# Substitutions in a minibinder against ribosome maturation factor RimP

Target, RimP from Bacteroidales (possibly one domain of it): MDKEKIISSIGNAVGERGCFIVDVTVSRDNDIVLTIEKETGDIDLEDCVSVNDAFLAIFDKDAEDYSLTVTSAGLEQPFKVPKQYAKAIGSAVEVQLKGGRKITGILTEADDEGISLRYSRKEAVEGKKKKVIVEHEDRFTHEETNSVVPHIVFTK

Starting binder, 93 residues: QPLTAAEFARLRAAVRAFRETQSVEGADEFLDVWEELGPARVEGLFFPPGSPRSRLRDLLLAGMRSPDPELRVAAAKLLLRHSMAVTIRYRRR

Here is the predicted structure of the unmutated complex.
């Protein structure tokens, strides 16, 4: 099945749930994974069910063999589309830069060129025996980044 | 072993009720349904086969069993944000 046809055909149903498409993958065996995210607030299991039902109504199960998984983007997958970045502005993220550097901070801006991140580091300062916490706000291009993911803290 | 339509409807109802209340009672009712349907079967909806193990996954599953009711609520809330999947297969003979 054609990925672009799927995106164009299901777009209205996804939008009706207040969601947007993050990704579509189609295997050689027609195993389709449709990843969605809520524009505001948290995605609901019923959103995934509703989109699944809409897909079945559009793509005739008797015309082609396929399987469909409708899934949420989740909390551990890299951002893939601009709306995920926009939703995360003001929230903590983990940024992995090319070259292996990893920074955790608050996403302050995101656009077509890159992102802005506010974060703290312990740094040596001349005239001091101990490192001090220094605040940074830096901008990184999308070319400089390998991934941006939500920073989730859950402890007992 | 996949959930039946009736079992999946029970799970959906429990998730809906917990999301509406966001209470300790609602979280515990959701967790009771999870246990009754079979933890491994329900886990497969939130962590599909082939999904990598993660520290977050382990912490959430442990948190849902915590003696602290506030931690159980927090774990259930975060689990429902983590991943949810609906899979249907259509194959002609």
């Amino acid at each position: 099945m054609d990925k672009e046809k799927i995106i164009s055909s299901i777009g209205n149903a996804v939008g009706e749930r207040g969601c947007f498409i993050v990704d579509v993958t189609v295997s050689r065996d027609n195993d389709i994974v449709l990843t969605i995210e809520k524009e505001t607030g948290d995605i609901d299991l019923e959103d995934c069910v509703s989109v699944n039902d809409a897909f079945l109504a559009i793509f005739d199960k008797d015309a082609e063999d396929y399987s469909l998984t409708v899934t949420s983007a989740g909390l551990e997958q890299p951002f893939k589309v601009p709306k995920q970045y926009a939703k995360a502005i003001g929230s903590a993220v983990e940024v992995q830069l090319k070259g292996g550097r990893k920074i955790t901070g608050i996403l302050t801006e995101a656009d077509d060129e890159g992102i802005s991140l506010r974060y703290s580091r312990k740094e040596a300062v001349e005239g001091k025996k101990k490192k001090v916490i220094v605040e940074h706000e830096d901008r990184f291009t999308h070319e400089e980044t390998n991934s941006v993911v939500p920073h989730i803290v859950f402890t007992k | 072993q996949p959930l039946t339509a009736a079992e999946f409807a029970r799970l959906r109802a429990a998730v809906r009720a917990f999301r509406e209340t966001q209470s300790v009672e609602g979280a515990d009712e959701f967790l009771d349904v999870w246990e009754e349907l079979g933890p491994a079967r329900v886990e497969g909806l939130f962590f599909p086969p082939g999904s990598p193990r993660s520290r977050l996954r382990d912490l959430l599953l442990a948190g849902m069993r915590s003696p602290d009711p506030e931690l159980r609520v927090a774990a259930a809330k975060l689990l429902l944000r983590h991943s949810m999947a609906v899979t249907i297969r259509y194959r002609r003979r």

In the starting model, the binder's final strand paired with the target backbone from Tyr66 to Ser72. Its first helix covered target Leu45 and Val49, and its arginines met target Asp42, Asp44 and Glu46. Its fourth and fifth helices lay against target Leu75, Glu76, Ile152 and Phe154.

All structures and outcomes here came from a structure prediction model, so real binding may differ. Each design made substitutions in the template, meaning the best binder up to that point.

## Design 1: arginine 81 to proline, arginine 92 to serine

Binder Arg81, in the fifth helix, formed a salt bridge with target Asp42, and Arg92, in the tail, touched target Asp62 and Asp65. The design came out behind in the prediction. Pro81 met Asp42 without the bridge, and Ser92 only grazed Asp65. Lost charge pairing or a proline-strained helix could have been responsible.

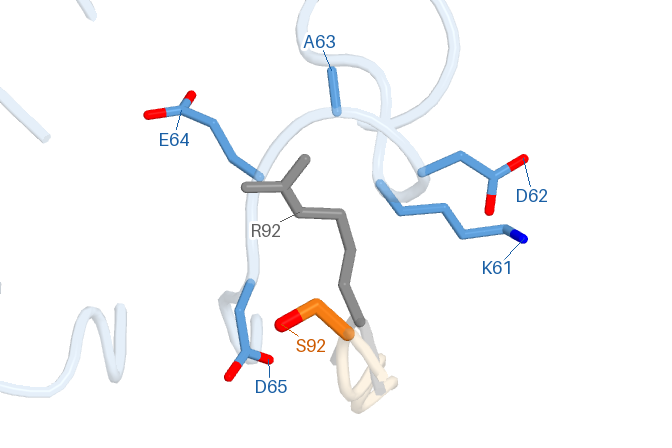
Arginine 92 to serine near target Asp62 and Asp65, with the old side chain gray, the new one orange and target residues blue. Only one of the repeated predictions is pictured each time, with dashes for its possible hydrogen bonds; the text counts only contacts that most of the models share.

## Design 2: serine 54 to aspartate, serine 83 to lysine

Both serines sat in binder loops: Ser54 hydrogen-bonded to target Glu76, and Ser83 brushed target Thr71, Ser72 and Gly74. By the model, this design was far less likely to bind. Asp54 made no lasting contact, and Lys83 stayed as loosely engaged as serine. Repulsion between the new aspartate and Glu76 plausibly contributed.

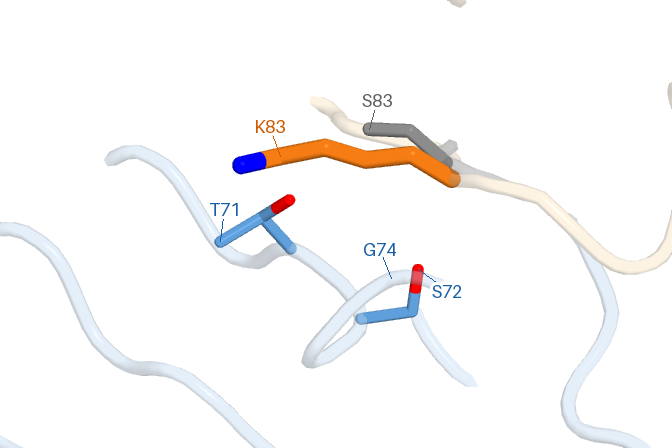
Serine 83 to lysine, with target Thr71, Ser72 and Gly74.

## Design 3: serine 83 to glutamine, isoleucine 88 to threonine

Binder Ser83 hardly reached the target, while Ile88, on the strand, rested on target Asn52 and paired with the backbone of target Leu68. This design came out ahead in the prediction and became the template. Gln83 hydrogen-bonded to target Thr71 and touched Gly74. Thr88 kept the pairing, hydrogen-bonded to Asn52 and reached target Leu56. Both probably suited their polar neighbours better, though their contributions could not be separated.

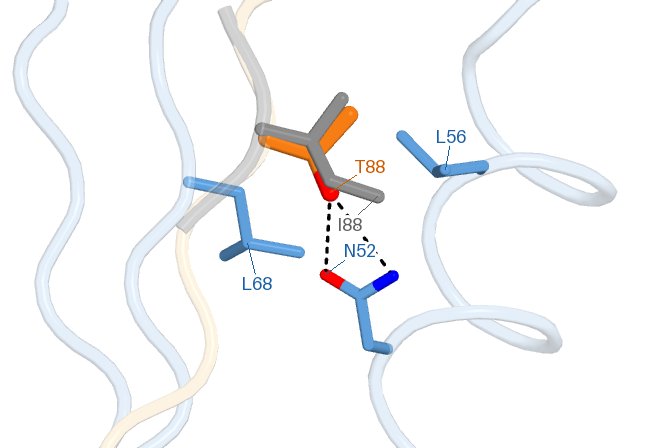
Isoleucine 88 to threonine, with target Asn52, Leu56 and Leu68.

## Design 4: leucine 56 to arginine, leucine 78 to lysine

Binder Leu56, in the fourth helix, lay against target Glu76, and Leu78, in the fifth, against target Ile152 and Phe154. The result was expected to be a far weaker binder. The model could not place it reliably, leaving no contacts to interpret. Two new charges may have disrupted hydrophobic packing at the interface or within the binder.

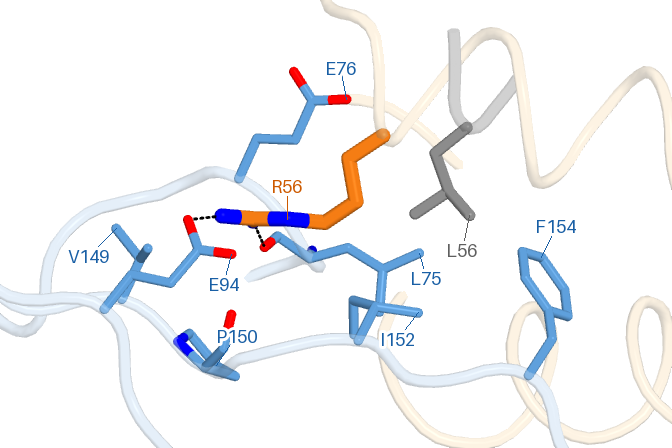
Leucine 56 to arginine, with target Leu75, Glu76, Ile152 and Phe154.

## Design 5: leucine 56 to tyrosine, leucine 71 to valine, histidine 82 to aspartate

Binder Leu56 touched target Glu76. In the fifth helix, Leu71 touched target Phe154, and His82 met target Leu75 and hydrogen-bonded to Glu76. The prediction put this design far behind. Tyr56 gained target Leu75 and Ile152, but Val71 traded Phe154 for target Lys156, and Asp82 lost Glu76 while adding backbone bonds. Poorer cover of Phe154 and an acid near Glu76 probably outweighed the gains.

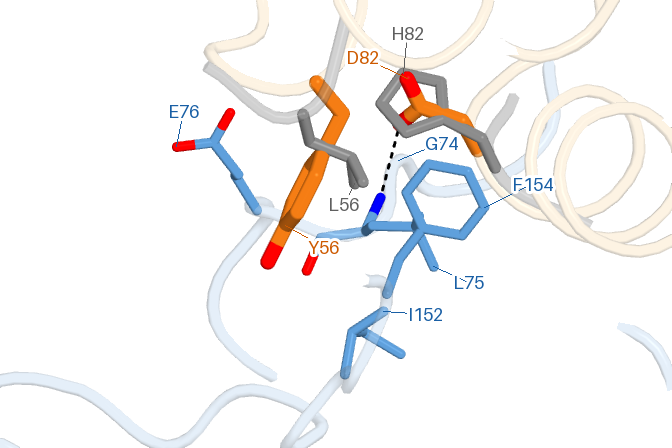
Histidine 82 to aspartate and leucine 56 to tyrosine, with target Leu75, Glu76 and Ile152.

## Design 6: leucine 78 to lysine, methionine 84 to phenylalanine

Binder Leu78 covered target Ile152 and Phe154, and Met84, on the strand, nestled against target Ile43, Asp44 and Leu45. The model rated this design less likely to bind. Phe84 kept methionine's contacts, whereas Lys78 lost Phe154 and binder His82 lost its backbone bond to target Leu75. A charge on the hydrophobic patch seemed the likelier cause.

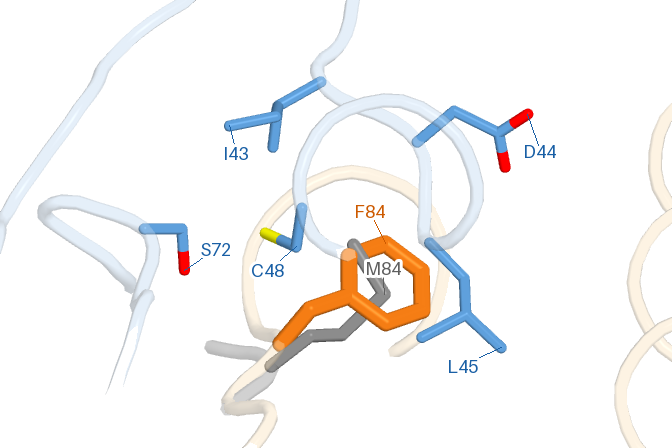
Methionine 84 to phenylalanine, with target Ile43, Asp44 and Leu45.

## Design 7: valine 86 to tyrosine, arginine 89 to leucine

On the binder strand, Val86 fitted against target Cys48 and Asn52, while Arg89 skimmed target Tyr66 and Ser67. A weaker binder was predicted. Tyr86 kept its backbone pairing but exchanged Cys48 for target Val49, and binder Met84 lost target Ile43. Leu89 remained peripheral. The ring may have been too bulky beside the target helix.

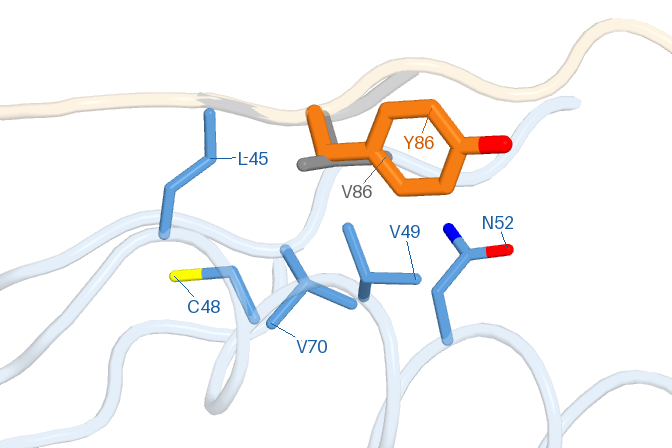
Valine 86 to tyrosine, with target Cys48, Val49 and Asn52.

## Design 8: glutamine 83 to serine, methionine 84 to phenylalanine, tyrosine 90 to proline

Binder Gln83 hydrogen-bonded to target Thr71, Met84 touched target Ile43 through Leu45, and Tyr90 paired with the backbone of target Tyr66. The design fell far behind in the prediction. Phe84 preserved the contacts at its position, but Ser83 lost Thr71 and Pro90 lost the pairing. Proline lacks a backbone amide hydrogen and probably frayed the strand.

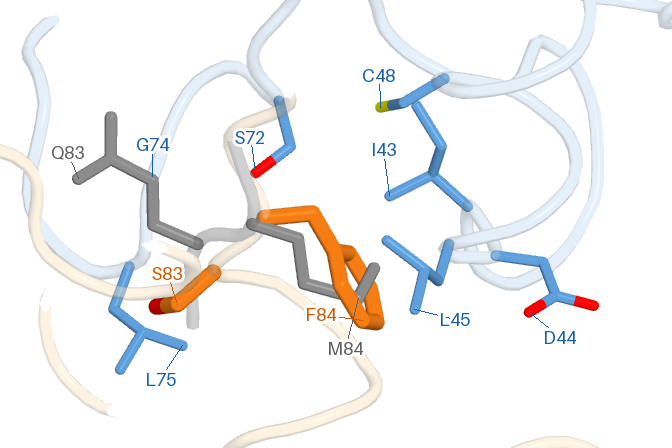
Methionine 84 to phenylalanine and glutamine 83 to serine, with target Ile43, Leu45, Ser72 and Gly74.

## Design 9: arginine 12 to histidine, arginine 19 to lysine, arginine 81 to methionine

Binder Arg12 and Arg19, in the first helix, and Arg81 formed salt bridges with target Glu46, Asp44 and Asp42, respectively. Binding became much less likely, by the model. All three bridges disappeared: His12 merely rested on Glu46, and Lys19 and Met81 scarcely reached their partners. This acidic stretch appeared to favor arginine's reach as well as its charge.

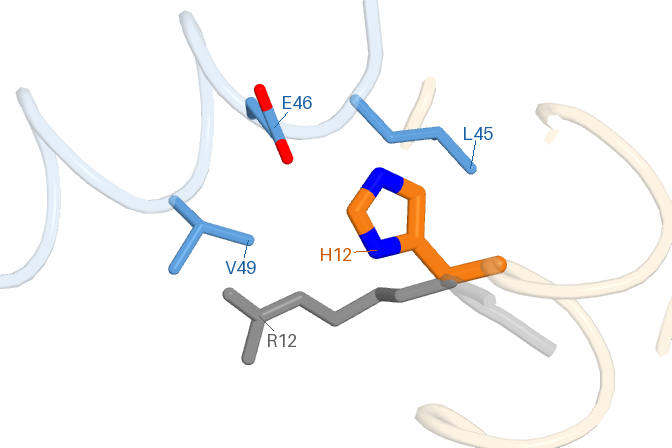
Arginine 12 to histidine, with target Leu45, Glu46 and Val49.

## Design 10: arginine 81 to methionine, threonine 88 to isoleucine

Binder Arg81 bridged to target Asp42, and Thr88 hydrogen-bonded to target Asn52. This design was expected to bind more weakly than the template. Met81 touched Asp42 and target Leu75, and Ile88 still touched Asn52, but neither nonpolar side chain could make the earlier polar bond. Either loss could have explained the result.

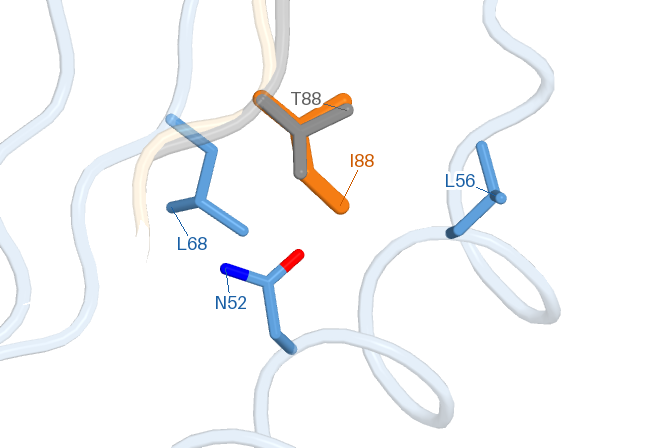
Threonine 88 to isoleucine, with target Asn52, Leu56 and Leu68.

## Design 11: histidine 82 to methionine, methionine 84 to phenylalanine

Binder His82 lay on target Leu75 and hydrogen-bonded to Glu76, while Met84 met target Ile43, Asp44 and Leu45. The prediction placed this design ahead, and both substitutions entered the template. Met82 kept both neighbours without the Glu76 bond, Phe84 retained the earlier contacts, and binder Arg81 gained Leu75. Snugger hydrophobic packing was possible, but the contacts did not clearly explain the gain.

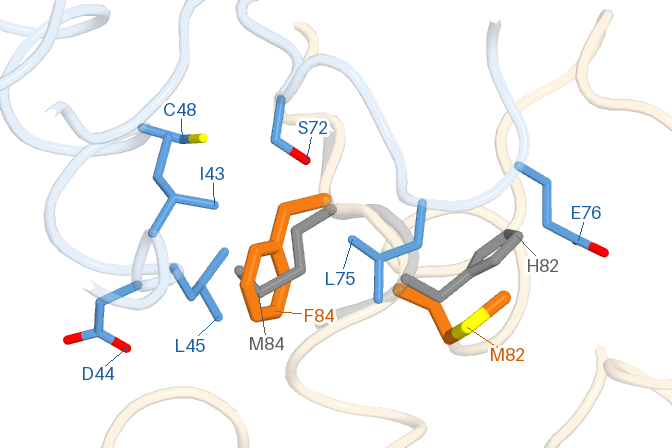
Methionine 84 to phenylalanine and histidine 82 to methionine, with target Ile43, Leu45, Leu75 and Glu76.

## Design 12: leucine 78 to lysine, arginine 89 to lysine

Binder Leu78 sat on target Ile152 and Phe154, and Arg89 lightly touched target Tyr66 and Ser67. The model predicted a much weaker binder. Lys89 behaved like the arginine, but Lys78 again lost Phe154, and binder Met82 lost its backbone bond to target Leu75. The resemblance to design 6 pointed to position 78.

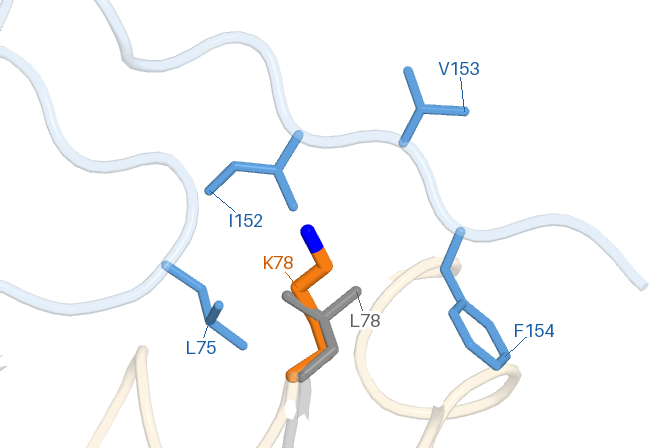
Leucine 78 to lysine, with target Leu75, Ile152 and Phe154.

## Design 13: tryptophan 34 to aspartate, leucine 78 to lysine

Binder Trp34, in the second helix, had no consistent target contact, whereas Leu78 covered target Ile152 and Phe154. This design came out far behind in the prediction, with no dependable placement on the target. Beyond the likely cost of Lys78, replacing a large aromatic residue with an acid may have destabilized the binder's fold.

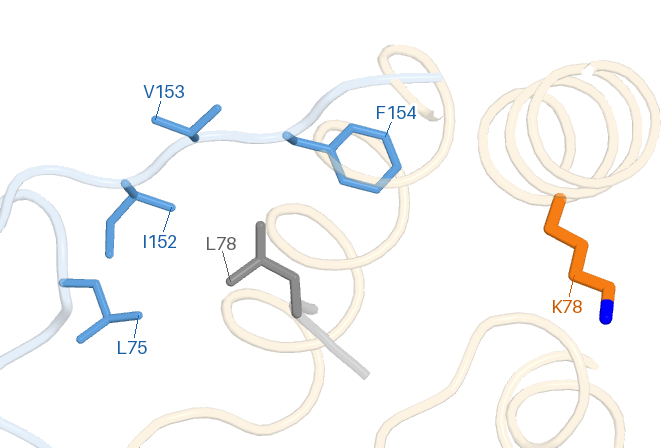
Leucine 78 to lysine, laid onto the template's pose, with target Leu75, Ile152 and Phe154.

## Design 14: leucine 45 to valine, phenylalanine 84 to tyrosine, tyrosine 90 to valine

The binder's own Leu45, in the third helix, made no stable target contact. Binder Phe84 touched target Ile43 through Leu45, and Tyr90 paired with target Tyr66. By the model, this design was more likely to bind, and it became the template. Tyr84 and Val90 kept their predecessors' contacts, and Val45 just brushed target Leu45. The contacts left the gain unexplained, although valine's preference for strands may have helped at position 90.

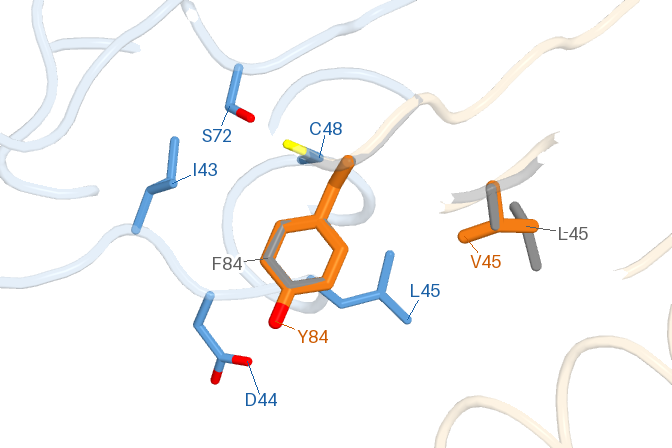
Phenylalanine 84 to tyrosine and binder leucine 45 to valine, with target Ile43, Asp44 and Leu45.

## Design 15: arginine 81 to phenylalanine, valine 90 to methionine, arginine 92 to lysine

Binder Arg81 bridged to target Asp42, Val90 paired with target Tyr66, and Arg92 lay along target Ala63 through Asp65. The design trailed the template in the prediction. Met90 added target Leu56 and Asp60, and Lys92 shifted to target Asp62. However, Phe81 could not form the bridge, and binder Arg19 lost its own bridge to target Asp44. Those losses probably outweighed the added packing.

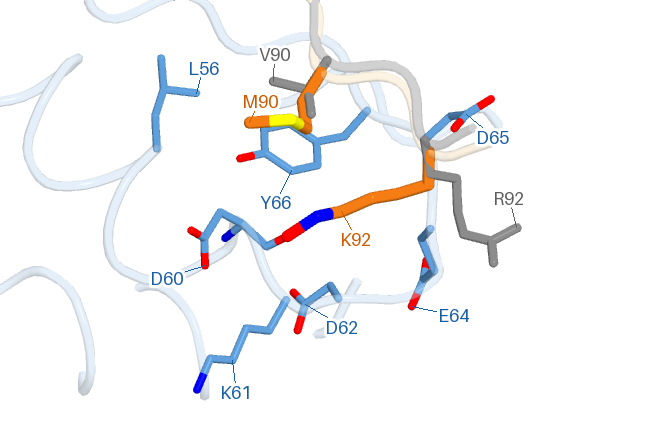
Valine 90 to methionine and arginine 92 to lysine, with target Leu56, Asp60, Asp62 and Tyr66.

## Design 16: arginine 12 to glutamate, methionine 82 to arginine

Binder Arg12 bridged to target Glu46 and lay across target Leu45 and Val49, while Met82 touched target Leu75 and Glu76. The design was expected to be a far weaker binder. Glu12 kept only Leu45, and Arg82 lost Glu76 and the backbone bond to Leu75, bonding to target Ser72 instead. Repulsion from Glu46 and a disturbed backbone near Leu75 were both plausible causes.

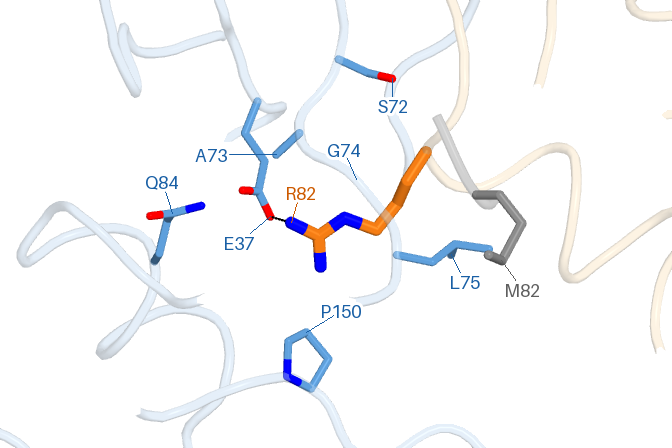
Methionine 82 to arginine, with target Ser72, Gly74 and Leu75.

## The final design and what the predictions favored

Design 14 was the best overall, far ahead of the start in the prediction. It carried leucine 45 to valine, histidine 82 to methionine, serine 83 to glutamine, methionine 84 to tyrosine, isoleucine 88 to threonine and tyrosine 90 to valine.

Final sequence: QPLTAAEFARLRAAVRAFRETQSVEGADEFLDVWEELGPARVEGVFFPPGSPRSRLRDLLLAGMRSPDPELRVAAAKLLLRMQYAVTTRVRRR

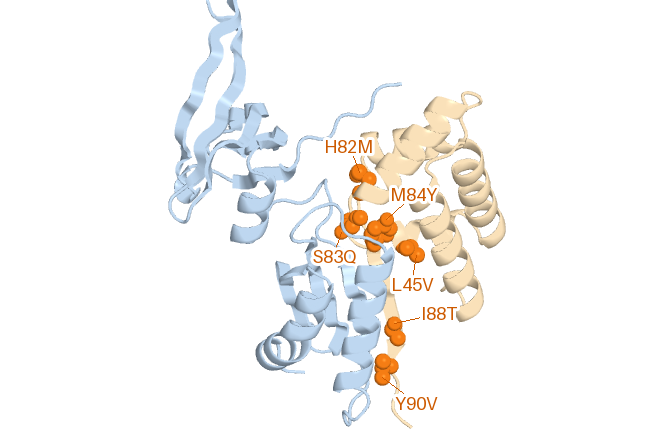
The final complex, with the target pale blue, the binder pale orange and side chains that differ from the start as orange spheres.

Substitutions always came in groups, so preferences at single positions remained inferences. The predictions favored an unbroken binder strand, paired through positions 84, 86, 88 and 90 with target Ser72, Val70, Leu68 and Tyr66. The favored side chains were an aromatic at 84, compact valines at 86 and 90, and hydrogen-bonding Gln83 and Thr88 facing target Thr71 and Asn52.

Beside the strand, the predictions favored binder arginines at 12, 19 and 81 against target Glu46, Asp44 and Asp42. They also favored hydrophobic residues at binder positions 56, 71, 78 and 82 over the target surface around Leu75, Ile152 and Phe154. The features to avoid, by the model, were lysine at 78, either charge at 82, acids facing target Glu46 or Glu76, a bulky ring at 86, and proline in the contacting helix or strand.